Target, a SnoaL-like domain-containing protein: MSFRTTSEVVHRFNRAFLERDTSSLAELIAEDCVMEARGPAPDGARYEGLAECLEFCRSLVEDRAGRFEPEAVVVTGERAMVRWRYRFGDGPADSVRGVNLVLVRDGRIVESLGYGKTTGDAPSPAFRARP

Starting antibody Fv, heavy and light variable domains: VH: QITLKESGPTLVKPTQTLTLTCTFSGFSLRNVFVFVSWIRQPPGKALEWLASIGARIDNLNNPSLKSRLTVTKDTSKNQVVLTMTNMDPVDTATYYCARMKWNFVIGYLLDVWGQGTLVTVSS VL: DIQMTQSPSSLSTSVGDRVTITCRASQGLDIYLAWYQQKPGKAPKLLIYAASLLQSGVASRFSGSGSGTDFTFTISSLQPEDVATYFCQQAESPLATFGQGTKLEIK

Modelled complex:
């Protein structure tokens, strides 16, 4: 039996957000899936099992306050790192970047952990990114 | 379009129980990032948050009023009900329901408010 | 709970003047601070969220700044229709708390 690859699962999952179409999410998420949102502190909201994870994902897809824009997907075996930008306004400063660490087994997401940059603070010159 | 509207009695006597209903449209409490909040404002005074309720049966009540407050929901009817016991003249206020929306950029934001209903507690 | 201290409590100034209102939080909020306008007999209207982001449909003369514990709300050029009470709300915690309000009047 041939399962969807990790890359296929993650790209289809990302497409749900890009297209705001939740119709295929239930087939991409495992019955025992665990998801953690990037917030609130300290650990982010935790969702366990297909029903909770599906409602979380649908809520994210349906949120009109902003839009998740996947930027890159790096796949190694069953794991993927998904870099994204969340855009919440019209200006270039009205966005934040983040990453989800994803584990896929048997063609379904079993774990997704979100992390992201914070808003509000301007970086000091001493912390400017190195080349 | 998102709307909320408060309904219930406008006059209660001291010691009575107040029951207010919030009927809303344009959003669902099935959404895990959305809450309905009750806030009151005594005439000429500051706003005071009373309670919030959301999808995952997260009843958050103001600790100073906790023993007096019960909030329930009917997700299929888009309704939330506030019950507040042992009313006193100091509880005279305009009572609002509002949508509280959580997002990691916004925080816990009260972005849409009902028109409010004045409740007078008079002996 | 997170206490919000707002100043001034009232302000009387002239059309065209710059208005500044401040809020201080008892603990850090990051950027999770909103500003509301409330006209007599009306529900609060959201003007600014996330300390500095303007709600859709709100005039550009309104602005906000700050992070952490100290926040500022500004009207760049006061208009007659801006007569109202303004208040902040901390949005860091689901146990919402509010500043006591600033009543703004025109001389």
């Amino acid at each position: 039996m041939s399962f969807r690859t990790t890359s296929e699962v993650v790209h289809r999952f990302n497409r749900a957000f890009l297209e705001r179409d939740t119709s295929s999410l239930a087939e991409l998420i495992a019955e025992d899936c665990v998801m953690e949102a990037r917030g609130p502190a300290p650990d982010g909201a935790r969702y366990e099992g297909l029903a909770e994870c599906l409602e979380f994902c649908r809520s994210l897809v349906e949120d009109r306050a902003g839009r998740f824009e996947p930027e890159a997907v790096v796949v190694t075996g069953e794991r993927a790192m998904v870099r994204w930008r969340y855009r919440f306004g019209d200006g270039p400063a009205d966005s934040v970047r983040g990453v989800n660490l994803v584990l896929v087994r048997d063609g379904r997401i079993v774990e997704s952990l979100g992390y992201g940059k914070t808003t509000g603070d301007a970086p000091s010159p001493a912390f400017r990114a190195r080349p | 379009q998102i709307t909320l509207k408060e309904s219930g009695p406008t006059l209660v006597k001291p010691t009575q129980t107040l029951t207010l209903t919030c009927t809303f449209s344009g959003f669902s409490l099935r959404n895990v990032f959305v809450f309905v909040s009750w806030i009151r404002q005594p005439p000429g005074k500051a706003l005071e948050w009373l309670a919030s309720i959301g999808a995952r049966i997260d009843n958050l009540n103001n600790p100073s009023l906790k023993s007096r407050l019960t909030v329930t929901k009917d997700t299929s009817k888009n309704q939330v009900v506030l019950t507040m016991t042992n009313m006193d003249p100091v509880d005279t206020a305009t009572y609002y329901c509002a949508r509280m929306k959580w997002n990691f950029v916004i925080g816990y934001l009260l972005d849409v408010w009902g028109q409010g209903t004045l409740v007078t507690v008079s002996s | 709970d997170i206490q919000m201290t707002q100043s001034p409590s009232s302000l009387s100034t002239s059309v065209g003047d710059r208005v500044t209102i401040t809020c201080r939080a008892s603990q850090g909020l990051d950027i999770y601070l909103a500003w509301y306008q409330q006209k007599p007999g009306k529900a609060p209207k959201l003007l600014i969220y996330a300390a500095s982001l303007l709600q859709s449909g709100v005039a550009s003369r309104f602005s906000g700044s700050g992070s952490g514990t100290d926040f500022t709300f500004t009207i760049s050029s006061l208009q007659p229709e801006d007569v109202a009470t303004y208040f902040c709300q901390q949005a860091e915690s689901p146990l919402a708390t509010f500043g006591q309000g600033t009543k703004l009047e025109i001389k």

Residues are numbered sequentially along each chain. Every structure and outcome here was computed, so the effects on binding are plausible estimates rather than measurements.

At the start, heavy CDR-H1 lay against a target helix bearing Glu55, Phe56, Ser59 and Leu60. Heavy CDR-H3 reached the target's aromatic strand residues Phe68, Trp84 and Tyr86, along with nearby loops. The light chain met target loops at Phe88, Thr119 and Asp121. Each round made one change to the incumbent, the best design so far.

## Round 1: heavy Phe33

The change was heavy p.Phe33Leu, and the predicted outcome for binding was a decline. In CDR-H1, the phenylalanine had rested against target Phe56, Ser59 and Leu60. Leucine is hydrophobic too, but may cover this helical surface less fully than a flat ring. The variant could not be placed reliably on the target, so that explanation remained a guess.

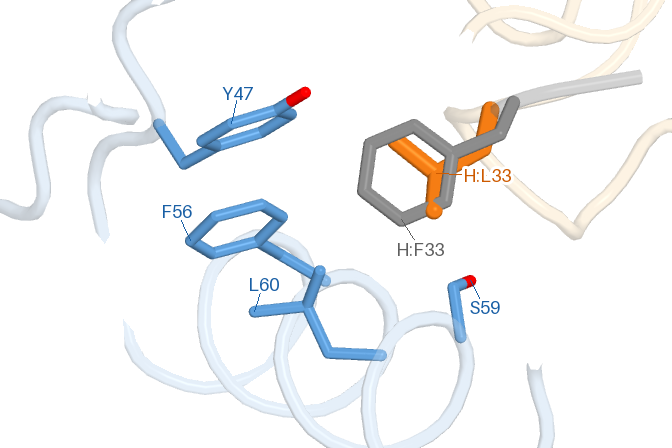
Heavy p.Phe33Leu, with the old side chain in gray, the new one in orange, and target Tyr47, Phe56, Ser59 and Leu60 in blue. Dashes in these pictures mark polar contacts in a single prediction; the discussion ignores those that don't recur across predictions.

## Round 2: heavy Val32

The heavy p.Val32Ile variant had lower predicted affinity than the incumbent. This CDR-H1 valine had nestled among target Tyr47, Glu55 and Phe56 while its backbone hydrogen-bonded to target Ser59. Isoleucine's extra carbon may have crowded a snug site, although its modelled position was too uncertain to tell.

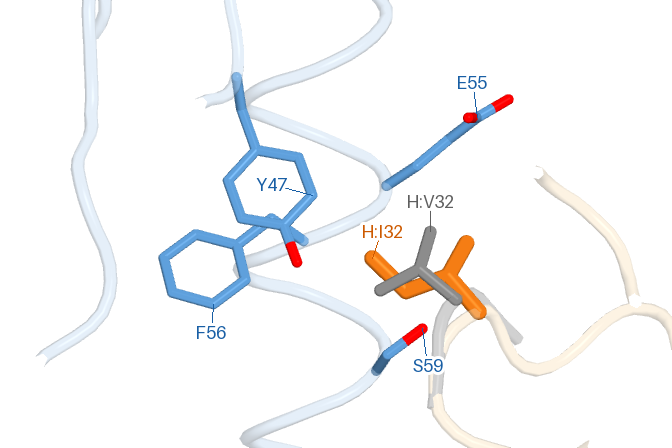
Heavy p.Val32Ile beside target Tyr47, Glu55, Phe56 and Ser59.

## Round 3: light Ser52

Light p.Ser52Arg made for a far better predicted binder. The serine, in CDR-L2, had held no consistent contact with the target, whereas arginine formed a salt bridge with target Asp94. Its length and positive charge probably let it engage a loop carboxylate beyond serine's reach. This variant became the incumbent.

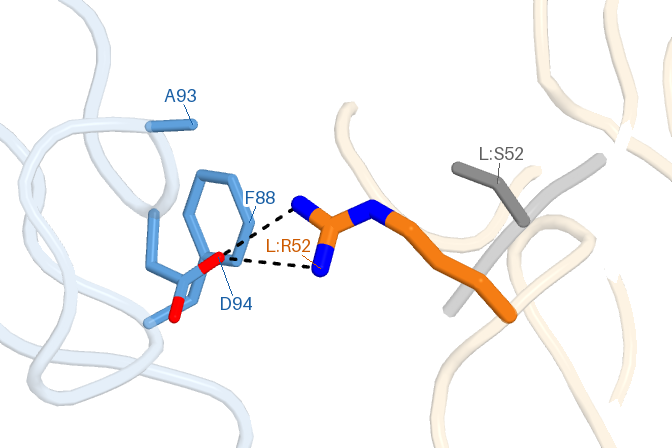
Light p.Ser52Arg with target Phe88, Ala93 and Asp94.

## Round 4: heavy Val105

Heavy p.Val105Ala was predicted to be a large improvement. Like valine, alanine at this CDR-H3 position touched target Tyr86 and Phe88, and it added a backbone hydrogen bond to target Thr119. Heavy Ile106 and light Ile31 also gained contact with target Phe88, and light Tyr32 hydrogen-bonded to target Thr119. Trimming one side chain seemingly let the surrounding loops settle closer. The change was carried forward.

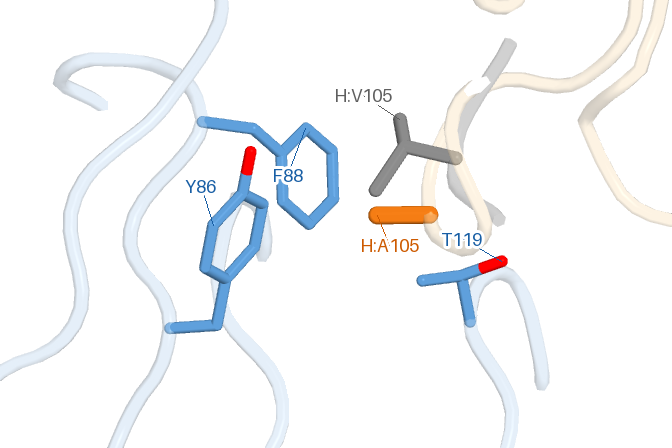
Heavy p.Val105Ala among target Tyr86, Phe88 and Thr119.

## Round 5: light Leu53

Computed affinity after light p.Leu53Ile stood about level with the incumbent's. Both isomers leaned on target Phe88 from CDR-L2, and isoleucine also touched target Asp94. Either hydrophobic shape apparently served the ring, and the extra contact brought no clear benefit. Leucine stayed.

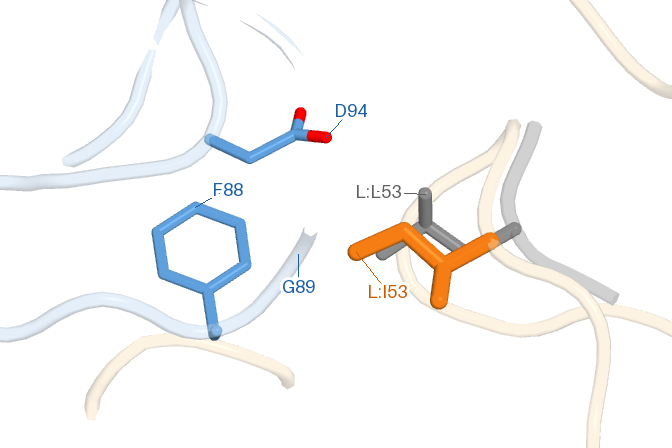
Light p.Leu53Ile near target Phe88, Gly89 and Asp94.

## Round 6: heavy Asn31

With heavy p.Asn31Thr, predicted binding declined steeply. The CDR-H1 asparagine had lain against target Ser59 and hydrogen-bonded to both Ser59 and Glu62 on that helix. Threonine only grazed target Glu55 and Ser59. Although polar, it is shorter and branched, and probably could not span the two partners as the amide had.

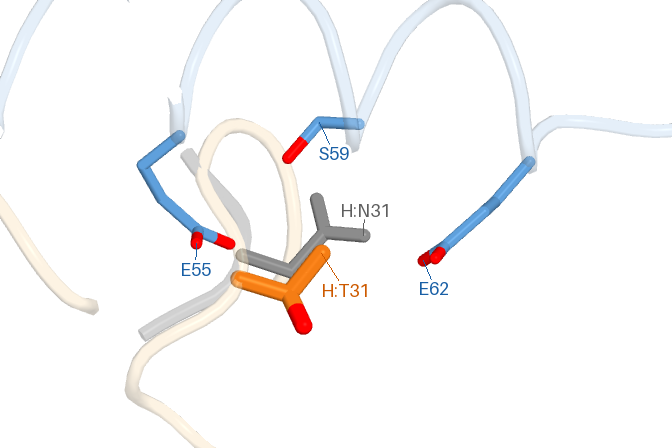
Heavy p.Asn31Thr alongside target Glu55, Ser59 and Glu62.

## Round 7: heavy Asn103

The heavy p.Asn103Tyr variant had far lower modelled affinity than the incumbent. In CDR-H3, asparagine had hydrogen-bonded to target Asp63 and Tyr86, while tyrosine merely rested on target Ala65. Elsewhere, heavy Asn31 lost its bond to target Glu62, and contact with target Val96 passed from heavy Phe104 to heavy Ala105. The ring seemed ill-suited to a compact polar site, and new hydrogen bonds from light Asp30 to target Thr119 did not compensate.

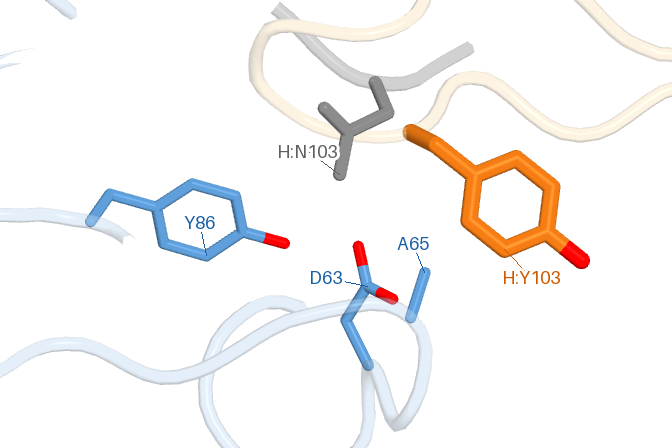
Heavy p.Asn103Tyr with target Asp63, Ala65 and Tyr86.

## Round 8: heavy Asn31

Heavy p.Asn31Phe made for a much worse predicted binder. Phenylalanine still touched target Ser59, but its ring could form neither of asparagine's hydrogen bonds. Heavy Val32 also parted from target Phe56, and heavy Arg56 from target Tyr47. Together with the threonine result, this suggested that the position depended on well-placed hydrogen bonds more than on simple contact.

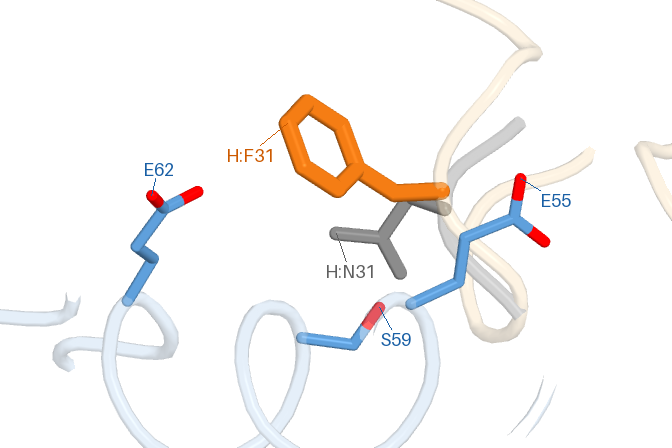
Heavy p.Asn31Phe beside target Glu55, Ser59 and Glu62.

## Round 9: heavy Asn103

Heavy p.Asn103His was computed to be a major setback. Histidine kept the hydrogen bond to target Asp63 and touched target Ala65, but lost the bond to target Tyr86. Heavy Lys101 also lost its salt bridge to target Asp63, while heavy Ala105 and light Asp30 picked up contacts with target Val96 and Thr119, respectively. Both replacements here were bulkier than asparagine and gave up the Tyr86 bond, so size, bonding or both may have mattered.

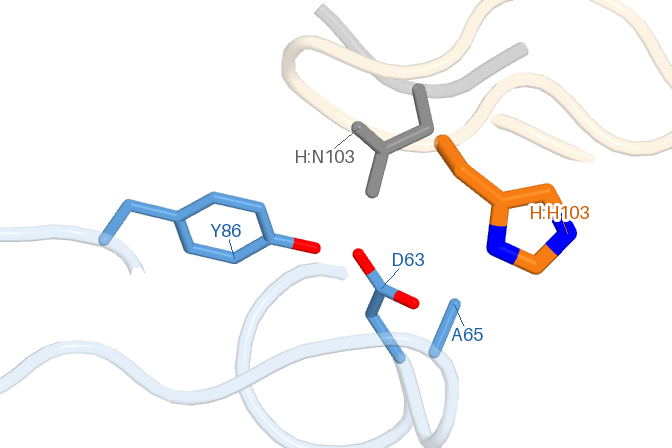
Heavy p.Asn103His near target Asp63, Ala65 and Tyr86.

## Round 10: heavy Ala105

Predicted affinity after heavy p.Ala105Gln stood far below the incumbent's. Glutamine retained contact with target Tyr86 and Phe88 and reached target Val96, but the backbone bond to target Thr119 disappeared. Heavy Phe104 left target Trp84, heavy Asn31 lost target Glu62, and heavy Arg56 lost a salt bridge to target Glu52. New hydrogen bonds, from heavy Phe104 to target Arg38 and light Asp30 to target Thr119, did not offset this. Since valine had also ranked well below alanine, space here was probably tight.

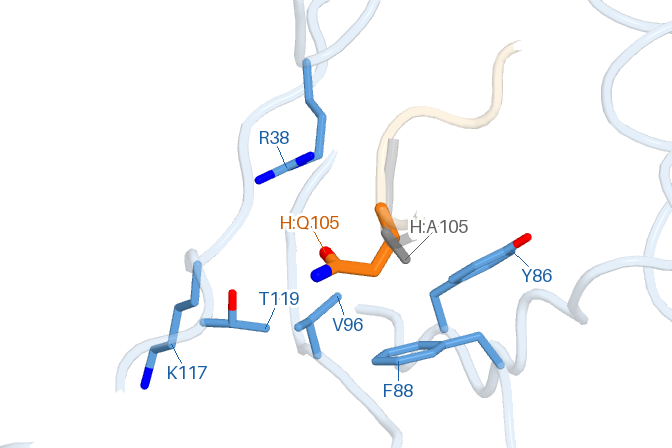
Heavy p.Ala105Gln with target Arg38, Tyr86, Phe88, Val96 and Thr119.

## Round 11: heavy Lys101

The next change, heavy p.Lys101Asp, brought a decline in predicted binding. This CDR-H3 lysine had formed a salt bridge with target Asp63, whereas aspartate found no lasting partner. Heavy Asn103 gained packing against target Tyr86, and light Asp30 bonded to the backbone of target Gly120, but losing the charge pair apparently cost more.

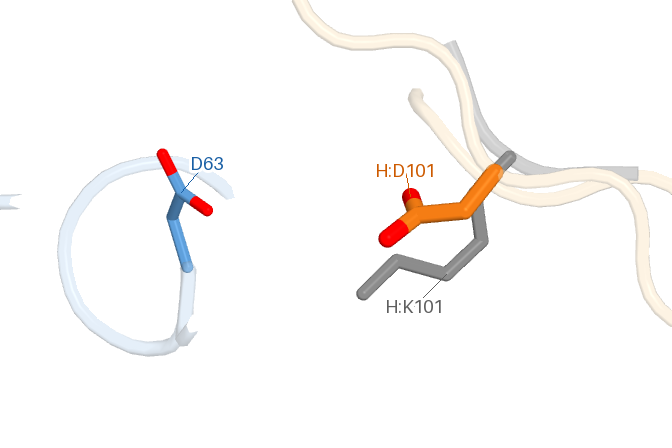
Heavy p.Lys101Asp and target Asp63.

## Round 12: heavy Trp102

The heavy p.Trp102Tyr variant had higher predicted affinity than the incumbent. The CDR-H3 tryptophan had touched only target Gly39 in that design, while tyrosine covered both Gly39 and Pro40. Aromatic rings often stack well on proline, and the smaller ring may have fitted this loop better. Light Asp30 also gained packing and a hydrogen bond with target Thr119, and light Arg52 bonded to the backbone of target Gly120, so some benefit may have been indirect. The change was kept.

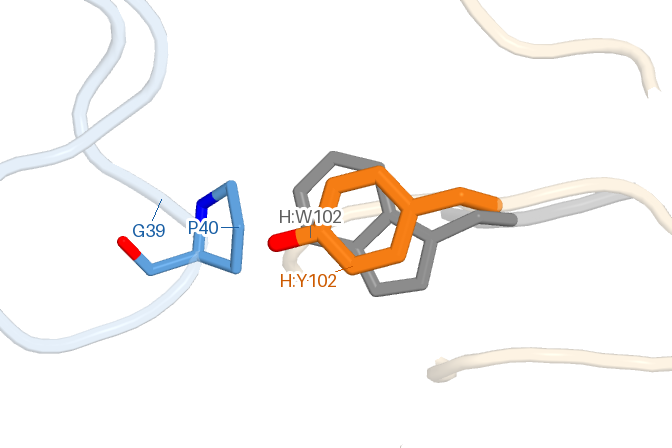
Heavy p.Trp102Tyr beside target Gly39 and Pro40.

## Round 13: light Leu53

Light p.Leu53Asp made for a far worse binder in the prediction. Leucine's contact with target Phe88 gave way to a negative charge near target Asp94. Light Asp30 let go of target Thr119, and heavy Asn31 lost its bond to target Glu62. Given that isoleucine had been tolerated, lost hydrophobic contact and charge repulsion were the likely causes.

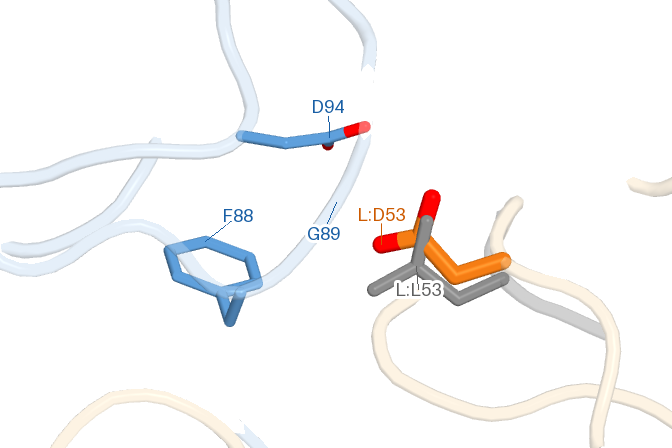
Light p.Leu53Asp with target Phe88, Gly89 and Asp94.

## Round 14: light Ala50

Light p.Ala50Arg was a predicted setback. The CDR-L2 alanine had made no regular target contact, while arginine lay against target Phe88 and hydrogen-bonded to the backbone of target Thr119. However, heavy Ile106 lost target Phe88, heavy Tyr102 lost target Gly39, and light Asp30 lost its bond to target Thr119. The long side chain seemed to win its contacts at its neighbours' expense.

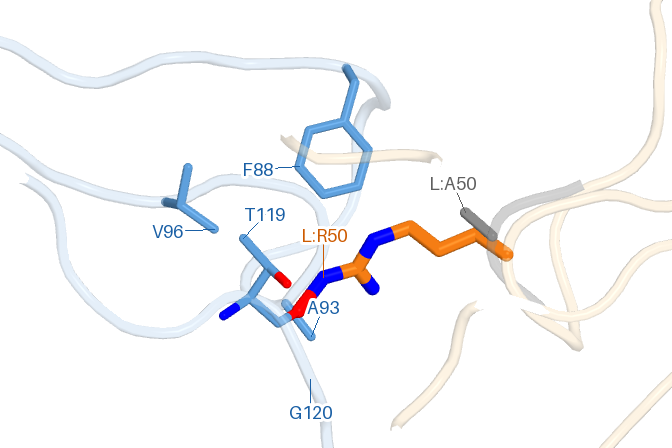
Light p.Ala50Arg among target Phe88, Ala93, Val96, Thr119 and Gly120.

## The final design and the target's preferences

The best design combined heavy p.Trp102Tyr + p.Val105Ala with light p.Ser52Arg. It was predicted to bind far better than the start, with a confidently modelled interface.

Final sequence: VH: QITLKESGPTLVKPTQTLTLTCTFSGFSLRNVFVFVSWIRQPPGKALEWLASIGARIDNLNNPSLKSRLTVTKDTSKNQVVLTMTNMDPVDTATYYCARMKYNFAIGYLLDVWGQGTLVTVSS VL: DIQMTQSPSSLSTSVGDRVTITCRASQGLDIYLAWYQQKPGKAPKLLIYAARLLQSGVASRFSGSGSGTDFTFTISSLQPEDVATYFCQQAESPLATFGQGTKLEIK

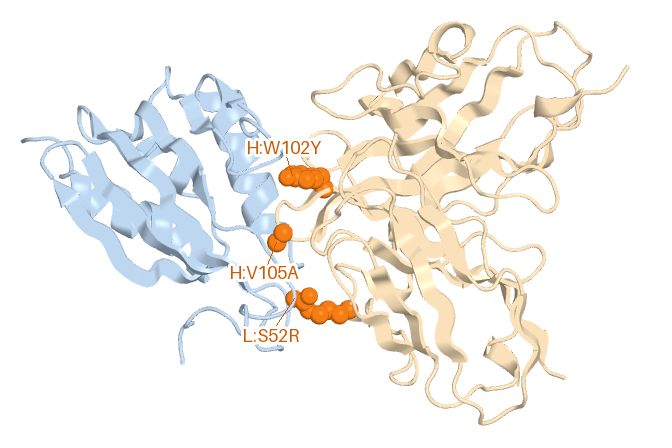
The final complex, with the target in pale blue, the binder in pale orange and side chains differing from the start as orange spheres.

Along the target helix, the predictions favored a hydrogen-bonding amide at heavy Asn31 and, with less structural certainty, compact heavy Val32 and aromatic heavy Phe33. In heavy CDR-H3, they favored Tyr102 against target Gly39 and Pro40, Asn103 linking target Asp63 and Tyr86, and small Ala105. Lysine was preferred to aspartate at heavy 101, although its salt bridge was not among the final contacts. Heavy Phe104 sat in the target's aromatic cluster but was never varied.

On the light chain, the predictions favored positive Arg52 facing target Asp94, and leucine or isoleucine at position 53 against target Phe88. They disfavored acidic side chains near target Asp63 or Asp94, extra bulk at heavy 105 or light 50, and every tested replacement of heavy Asn31 or Asn103.